Biochemist: The target is a DUF3363 domain-containing protein from Alphaproteobacteria: MPRGTRHTITGRLGQSARGYVLRVDDGGVWTLDPDRTLHRWLGKRVTVEGERIGFDILSVERIGAAGDL

The starting antibody Fv, numbered sequentially along its heavy chain (HC) and light chain (LC), is: VH: EVQLVQSGAEVKKPGASVKVSCKASGYNFLFYRIHWVRQAPGQGLEWIGGILPIINSKKYRRKFQGRVTMTADTSTSTVYMELSSLRSEDTAVYYCTRRHDDDEDNARDYWGQGTLVTVSS VL: DVQVTQSPSSLSASVGDRVTITCRSSQSISDSYGNYELSWYLHKPGKAPQLLIYGASNRASGVPDRFSGSGSGTDFTLTISSLQPEDFATYYCLQGFAEPLTFGQGTKVEIK

Folding the sequences together gives this model.
Amino acid sequence: MPRGTRHTITGRLGQSARGYVLRVDDGGVWTLDPDRTLHRWLGKRVTVEGERIGFDILSVERIGAAGDL
Amino acid sequence: EVQLVQSGAEVKKPGASVKVSCKASGYNFLFYRIHWVRQAPGQGLEWIGGILPIINSKKYRRKFQGRVTMTADTSTSTVYMELSSLRSEDTAVYYCTRRHDDDEDNARDYWGQGTLVTVSS
Amino acid sequence: DVQVTQSPSSLSASVGDRVTITCRSSQSISDSYGNYELSWYLHKPGKAPQLLIYGASNRASGVPDRFSGSGSGTDFTLTISSLQPEDFATYYCLQGFAEPLTFGQGTKVEIK
């Protein structure tokens, strides 16, 4: 059975009542499902790599600074 | 201080279910995944799955899919792992754990004390 | 799935010996910082596992200097520079890069 698609998404990391969110420049919003907290990244532009596991949910496999990628 | 406190030992018959609790304290329960790991007698450590409370995200090792259910109660900061259709090979010590963060100030795992589940006829 | 395989399965050693244990992953396990998502645990009967090394080479809080980790790509090593009486235990590597999380099969370090 195929898993969800894999994505590389750049945006600004925020926090909401529903957890960590990645706000993409085109207006899209992803809810993130990380293994560890992302507090060090809050408010920063980041690139997230991971698997889509829901309509707007991205399982986080890799995260890094957007300017460095 | 971060603590994970598990429910007590259980003795079960084959075919029954067991529900083990893990009460968390000393940190923001919602933002950390709690993992479950077991060790059967004479065997190595085996990952069962994990739950991230804030989004109710549950991830199970394939061999347990269909027999395991993990839930979180945010009002009591407690995670539960229920394993159904028990077999003798499910006899093990079950641990809940919160893995270390990449925070430079504190690189520690936190583990519950373990819960012995014995499945015997 | 990412598998990790330990070698040896067991070994006998004396207090003061240098011990090395290896762990090989089925694929690279680099994290977002270029660090490897490879951890080492010590486990004794009746106790919860204890984290020794994370990120392949970083000692966890409170872990003595005699424990060190190294490795890159798919090959990783735990070294105990001078084995102490409290170090006789079973050691596990864990890859945390990809789900399912997978432990090595364990290496039992026994007194000679």

Structural biologist: All the structures and outcomes here are computed predictions, untested by experiment.

Biochemist: The first step changes HC K to Y at position 59 and H to E at position 100. What happens?

Structural biologist: HC K59 forms a salt bridge with target D33 and a hydrogen bond with target S59, while HC H100 hydrogen-bonds to target R36. The predicted effect is strongly negative, and no reliable binding pose emerges. Losing the salt bridge may contribute, but the two changes cannot be separated. The starting design remains the template, meaning the best design so far, on which each step builds.

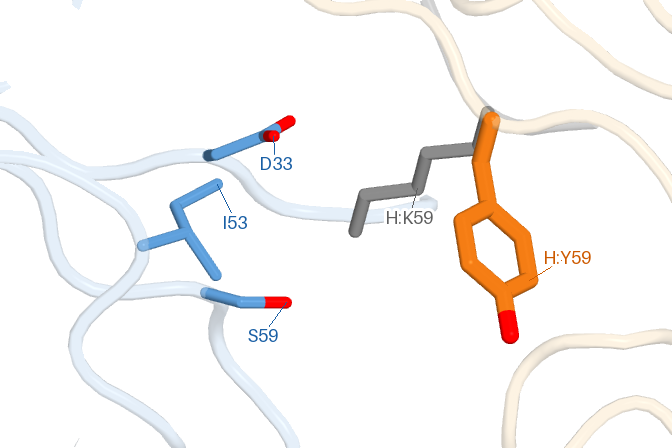
HC K to Y at position 59 beside target D33, I53 and S59, with the old side chain gray, the new one orange and target residues blue. Here and below, any dashes link polar atoms that lie close in one sampled model; some don't hold up in repeat predictions, and the text doesn't count them.

Biochemist: What about HC R to E at position 99, with H to W at position 100?

Structural biologist: HC R99 pairs with target D35 but lies near the positive target R36, the partner of HC H100. The variant is far inferior by the score and cannot be placed with confidence. Glutamate might suit that arginine, but it would probably repel the aspartate, and tryptophan may add crowding.

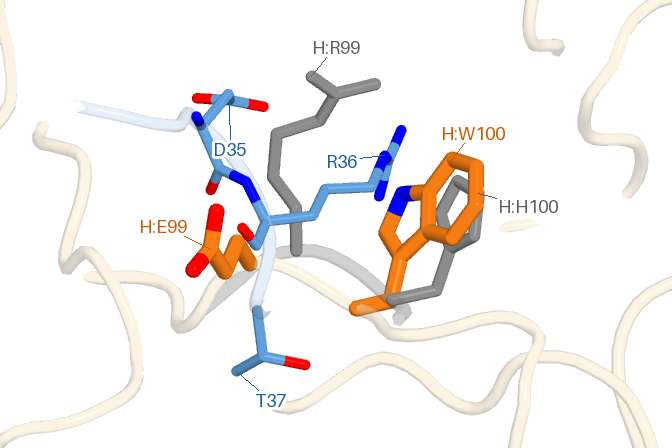
HC R to E at position 99 and H to W at position 100, with target D35, R36 and T37.

Biochemist: And HC I to L at position 54, plus LC S to D at position 32?

Structural biologist: HC I54 rests against target R18 and G19, while LC S32 only grazes target R62. The pair is predicted to be very harmful, leaving the pose uncertain. Leucine's different branching may fit that target loop poorly, though the added charge could also be responsible.

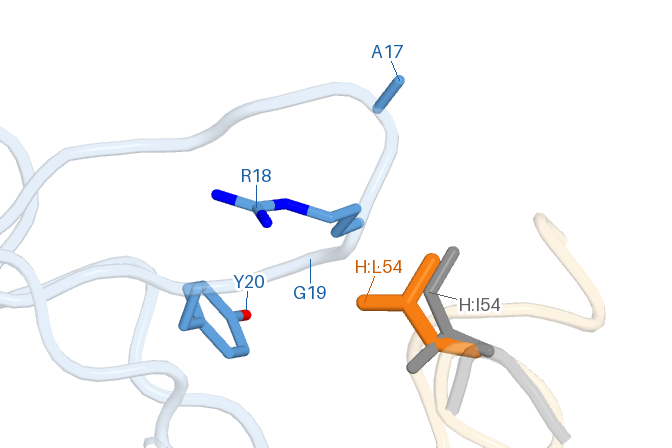
HC I to L at position 54, near target R18, G19 and Y20.

Biochemist: How does HC S to E at position 57 fare alone?

Structural biologist: HC S57, in CDR-H2, hydrogen-bonds to target D33. The change is predicted to be severely deleterious, with no dependable pose. It probably replaces a hydrogen-bond donor with a negative charge facing another negative charge.

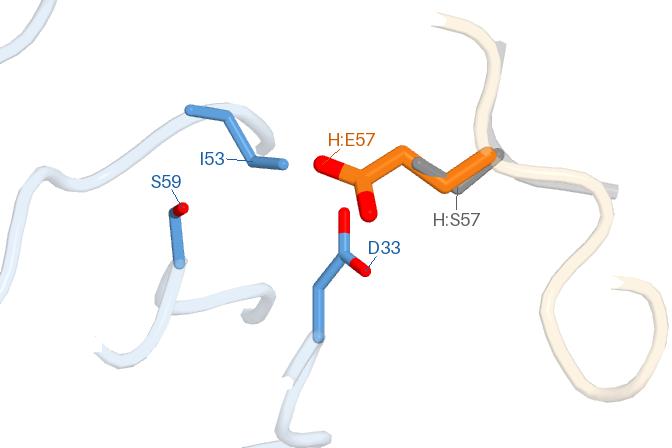
HC S to E at position 57, with target D33, I53 and S59.

Biochemist: Next come HC I to W at position 55 and D to W at position 102. What do they do?

Structural biologist: HC I55 lies against target D33, and HC D102 makes a salt bridge with target R36. The predicted effect is sharply negative, and the complex has no clear arrangement. The lost charge pair, the bulk of two indole rings, or both could explain it.

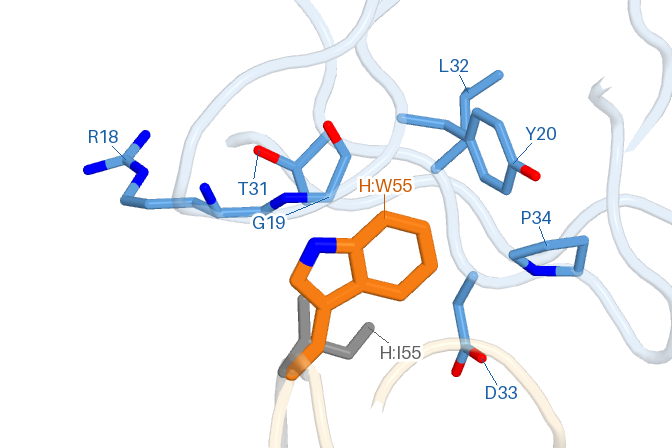
HC I to W at position 55, near target R18, T31 and D33.

Biochemist: What if HC F to G at position 31 accompanies LC S to D at position 32?

Structural biologist: HC F31 contacts target Q15, G19 and Y20, and LC S32 brushes target R62. This is far inferior by the score, without a trustworthy pose. Glycine gives up the ring's packing and may loosen CDR-H1. However, the LC change now appears in two poor variants, so it may share the blame.

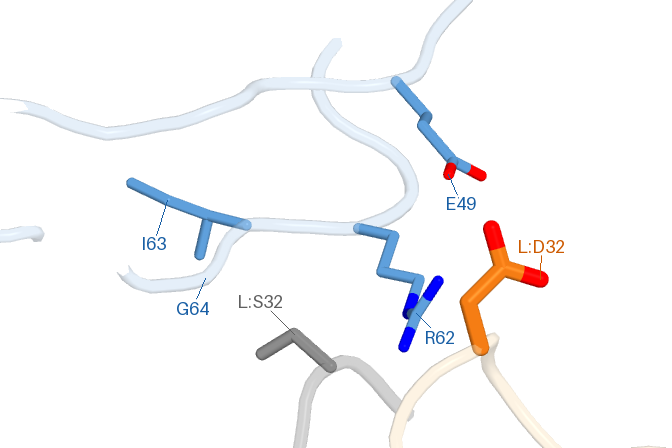
LC S to D at position 32, near target E49 and R62.

Biochemist: What follows from HC D to S at position 101 and D to Q at position 103?

Structural biologist: In CDR-H3, HC D101 hydrogen-bonds to target T37, and HC D103 just reaches target R40. Together the changes are predicted to be highly harmful, and placement becomes unreliable. Removing two acids plausibly weakens the attraction to a stretch carrying target R36 and R40.

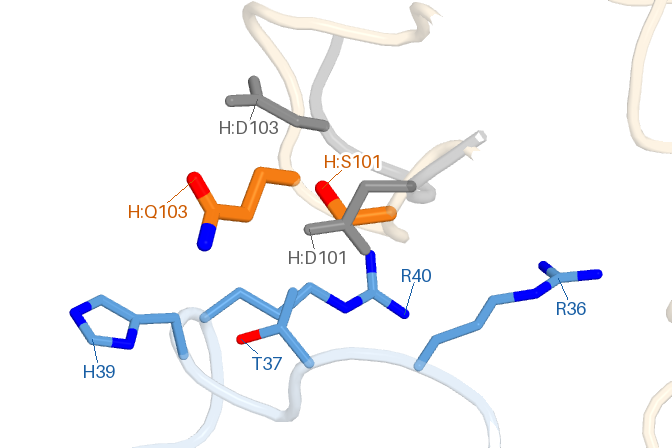
HC D to S at position 101 and D to Q at position 103, with target R36, T37, H39 and R40.

Biochemist: And HC R to Y at position 33?

Structural biologist: HC R33 forms a salt bridge with target D33. The predicted effect is strongly negative, with no convincing pose. Tyrosine can donate a hydrogen bond but is neutral, so this isolated change suggests that the positive charge matters.

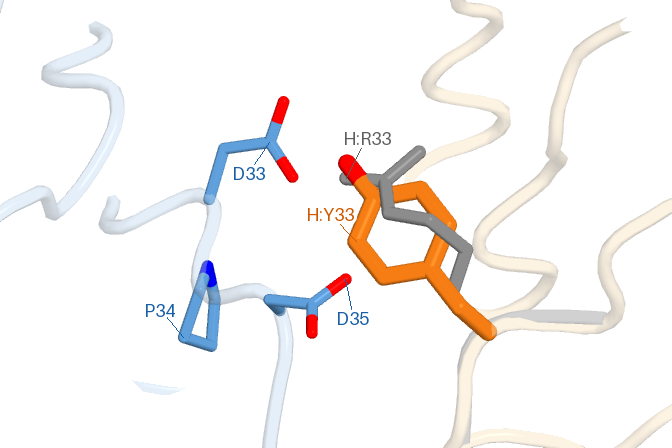
HC R to Y at position 33, with target D33, P34 and D35.

Biochemist: What does HC I to V at position 55 do?

Structural biologist: HC I55 is the isoleucine resting on target D33. Valine is predicted to be very deleterious, and the binding geometry is unresolved. Losing one carbon may loosen the packing, although the contacts hardly explain so large an effect.

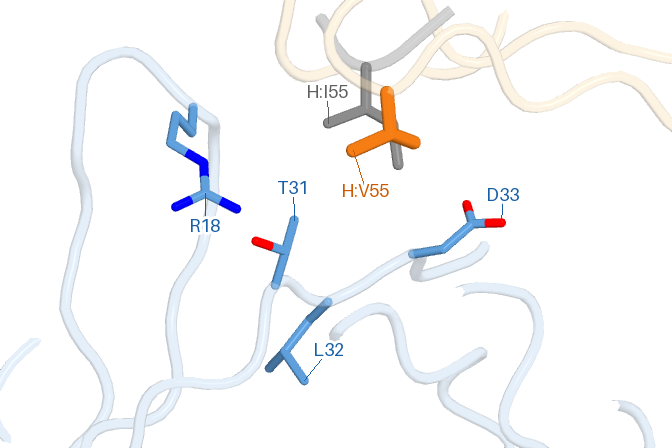
HC I to V at position 55, near target R18, T31 and D33.

Biochemist: How about HC L to Y at position 52?

Structural biologist: HC L52, in CDR-H2, also sits against target D33. Tyrosine is predicted to be helpful, and this variant becomes the template. HC Y52 keeps that contact and reaches target P34, while HC I55 gains packing against target R18 and T31. Aromatic rings often sit well on proline, and this one may help seat the whole loop.

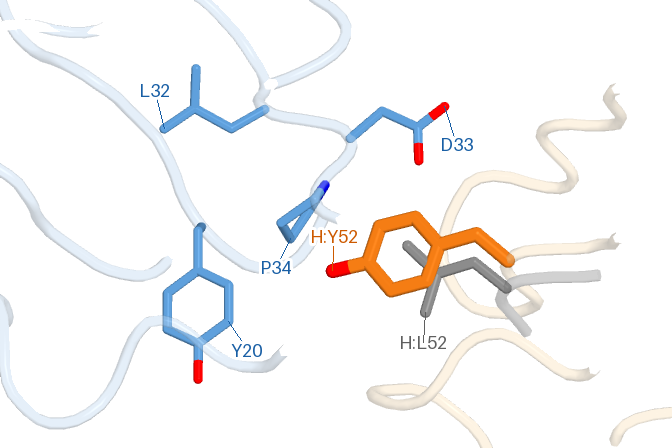
HC L to Y at position 52, near target L32, D33 and P34.

Biochemist: On that template, what comes of HC S to D at position 57?

Structural biologist: HC S57 supplies a hydrogen bond to target D33. The variant is far inferior by the score and lacks a credible pose. Both acids now fare badly here, which suggests that charge repulsion matters beyond glutamate's length.

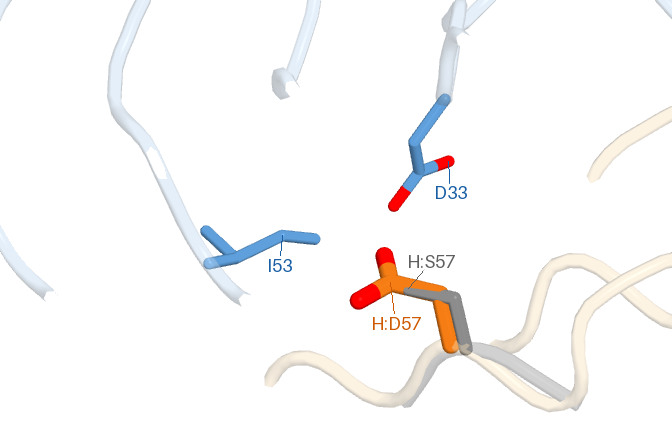
HC S to D at position 57, with target D33 and I53.

Biochemist: And HC Y to E at position 32, together with S to Y at position 57?

Structural biologist: HC Y32 leans on target T37, and HC S57 bonds to target D33. The combination is predicted to be severely harmful, with the pose in doubt. Tyrosine retains a hydroxyl but may be too large for the serine's place. Losing the ring at HC position 32 could matter as well.

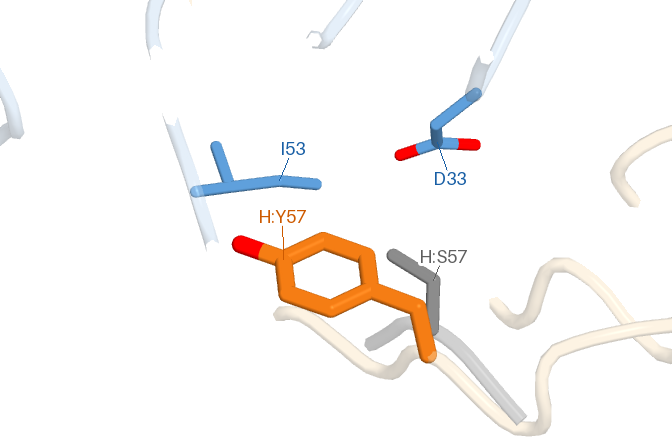
HC S to Y at position 57, with target D33 and I53.

Biochemist: What about HC R to G at position 33 and I to D at position 55?

Structural biologist: HC R33 pairs with target D33, and HC I55 contacts target R18, T31 and D33. The predicted effect is negative, so the template stays. The antibody adopts a different pose, in which HC G33 makes a backbone hydrogen bond with target Q15, while HC D55 hydrogen-bonds to target S16 and forms a salt bridge with target R18. These new contacts apparently do not repay what is lost around target D33.

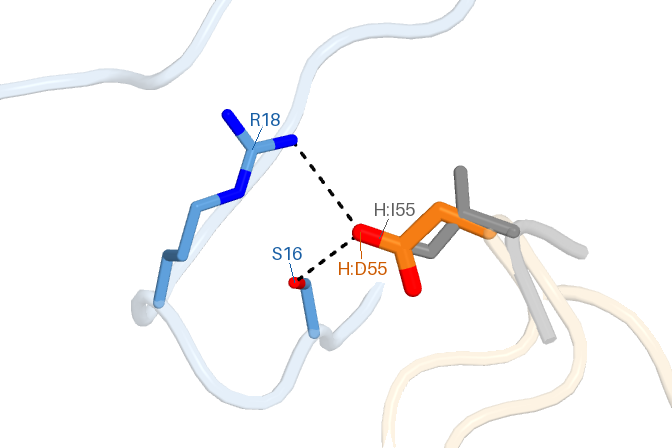
HC I to D at position 55, with target S16 and R18.

Biochemist: How does HC I to Y at position 55 compare with the template?

Structural biologist: The isoleucine nestles against target R18, T31 and D33. Tyrosine is predicted to be highly deleterious and yields no reliable pose. Since smaller valine also fares badly alone, this site seems to need a particular size and shape.

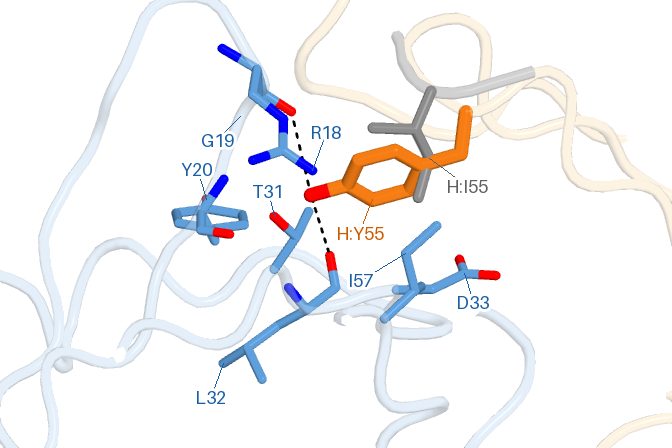
HC I to Y at position 55, near target R18, Y20, T31 and D33.

Biochemist: Suppose HC I to Y at position 55 comes with LC E to W at position 37?

Structural biologist: Alongside those HC I55 contacts, the template has a salt bridge from LC E37 to target R36. The result is far inferior by the score, again with uncertain placement. The HC change could account for that alone, so this says little about the tryptophan.

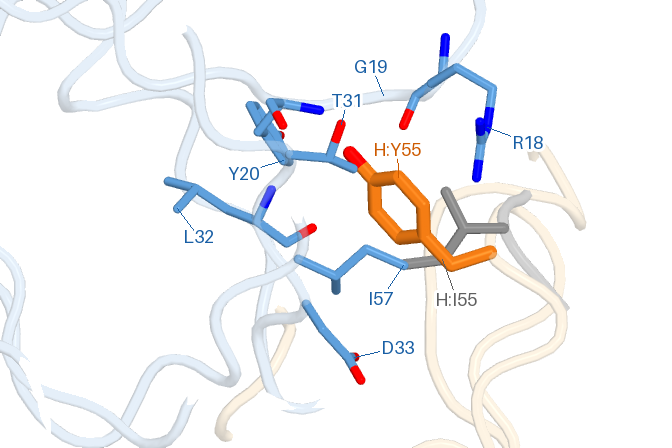
HC I to Y at position 55, among target R18, T31, D33 and I57.

Biochemist: What happens with HC F to N at position 31?

Structural biologist: In this template, HC F31 lies against target G19. The change is predicted to be harmful and is not kept. HC N31 makes only a glancing contact with target T37, so the small polar side chain probably fails to replace the ring's nonpolar surface.

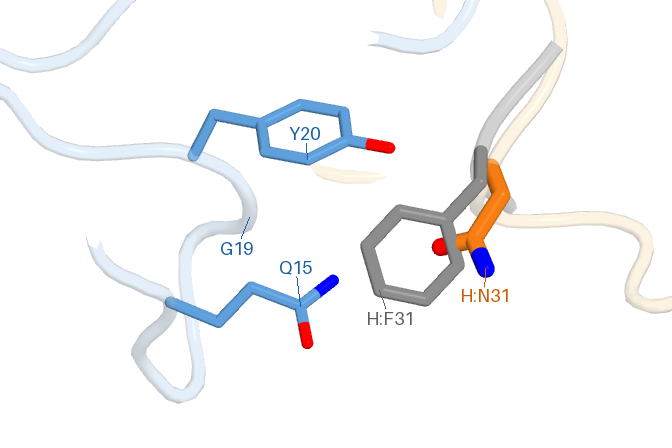
HC F to N at position 31, with target Q15, G19 and Y20.

Biochemist: And LC E to D at position 37, with E to Y at position 99?

Structural biologist: LC E37 pairs with target R36. LC E99 has no stable partner in this template, though it lies near target D35 in the starting design. The pair is predicted to be beneficial, and both changes enter the template. LC D37 keeps the salt bridge despite sitting near the like charge of target D35, and LC Y99 both hydrogen-bonds to and rests against that aspartate. Replacing an acid with a donor there is a plausible source of the gain, but neither change is isolated.

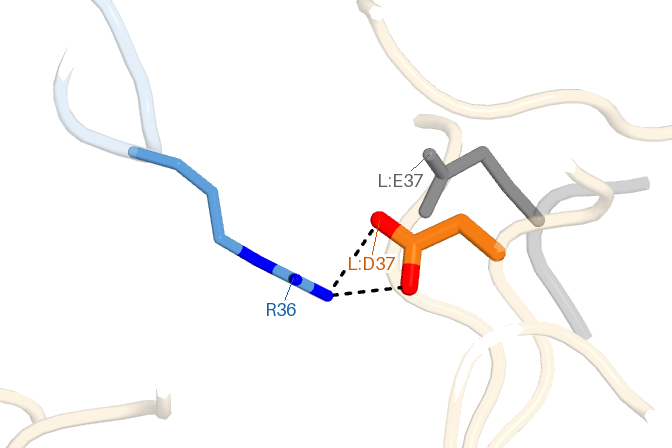
LC E to D at position 37, with target R36.

Biochemist: What about HC F to L at position 31 and H to Y at position 100?

Structural biologist: HC F31 now contacts target Q15 and G19, while HC H100 lies against target R36 and hydrogen-bonds to it. The variant is superior by the score and becomes the template. HC L31 only skims target Q15, G19, T37 and H39. HC Y100 keeps both interactions with target R36 and adds a backbone hydrogen bond, and LC Y33 gains contact with target L69. A larger ring against the arginine may help, but the credit cannot be divided between the changes.

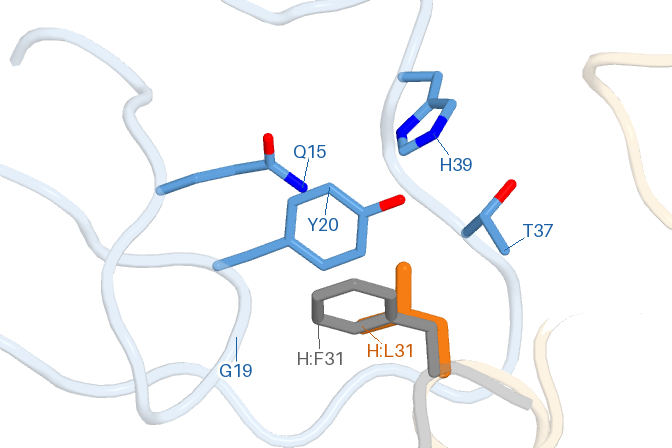
HC F to L at position 31, near target Q15, G19, T37 and H39.

Biochemist: Which design is best overall?

Structural biologist: This template, which is far superior to the start by the score and has a confidently predicted interface. It carries the new HC L31, Y52 and Y100, plus LC D37 and Y99: VH: EVQLVQSGAEVKKPGASVKVSCKASGYNFLLYRIHWVRQAPGQGLEWIGGIYPIINSKKYRRKFQGRVTMTADTSTSTVYMELSSLRSEDTAVYYCTRRYDDDEDNARDYWGQGTLVTVSS VL: DVQVTQSPSSLSASVGDRVTITCRSSQSISDSYGNYDLSWYLHKPGKAPQLLIYGASNRASGVPDRFSGSGSGTDFTLTISSLQPEDFATYYCLQGFAYPLTFGQGTKVEIK

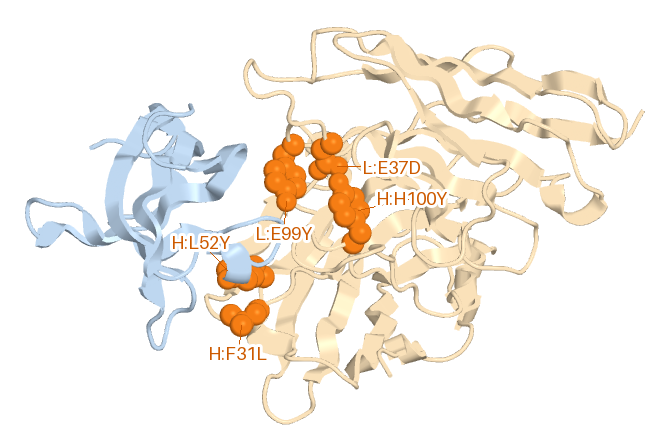
The whole final complex, with the target pale blue, the binder pale orange and side chains that differ from the start as orange spheres.

Biochemist: So what does this target want from a binder?

Structural biologist: The predictions favor positive charges and hydrogen-bond donors around target D33 and D35. HC R33 pairs with both, the small HC S57 bonds to target D33, and HC R99 and LC Y99 engage target D35. Nearby, HC K59 bonds to target S59. The stretch from target R36 to R40 favors acids instead: HC D102 and LC D37 pair with target R36, while HC D101 and D103 bond to target T37, the latter also reaching target R40.

For packing, the predictions favor tyrosines, with HC Y52 on target P34, HC Y100 on target R36 and HC Y32 on target T37. They also favor keeping isoleucine at HC position 55 and, less certainly, 54. HC position 31 seems to prefer a nonpolar side chain.

They argue most clearly against acids at HC position 57, resizing HC I55 and giving up HC R33. Removing the CDR-H3 charges also looks unfavorable, though that evidence comes only from paired changes.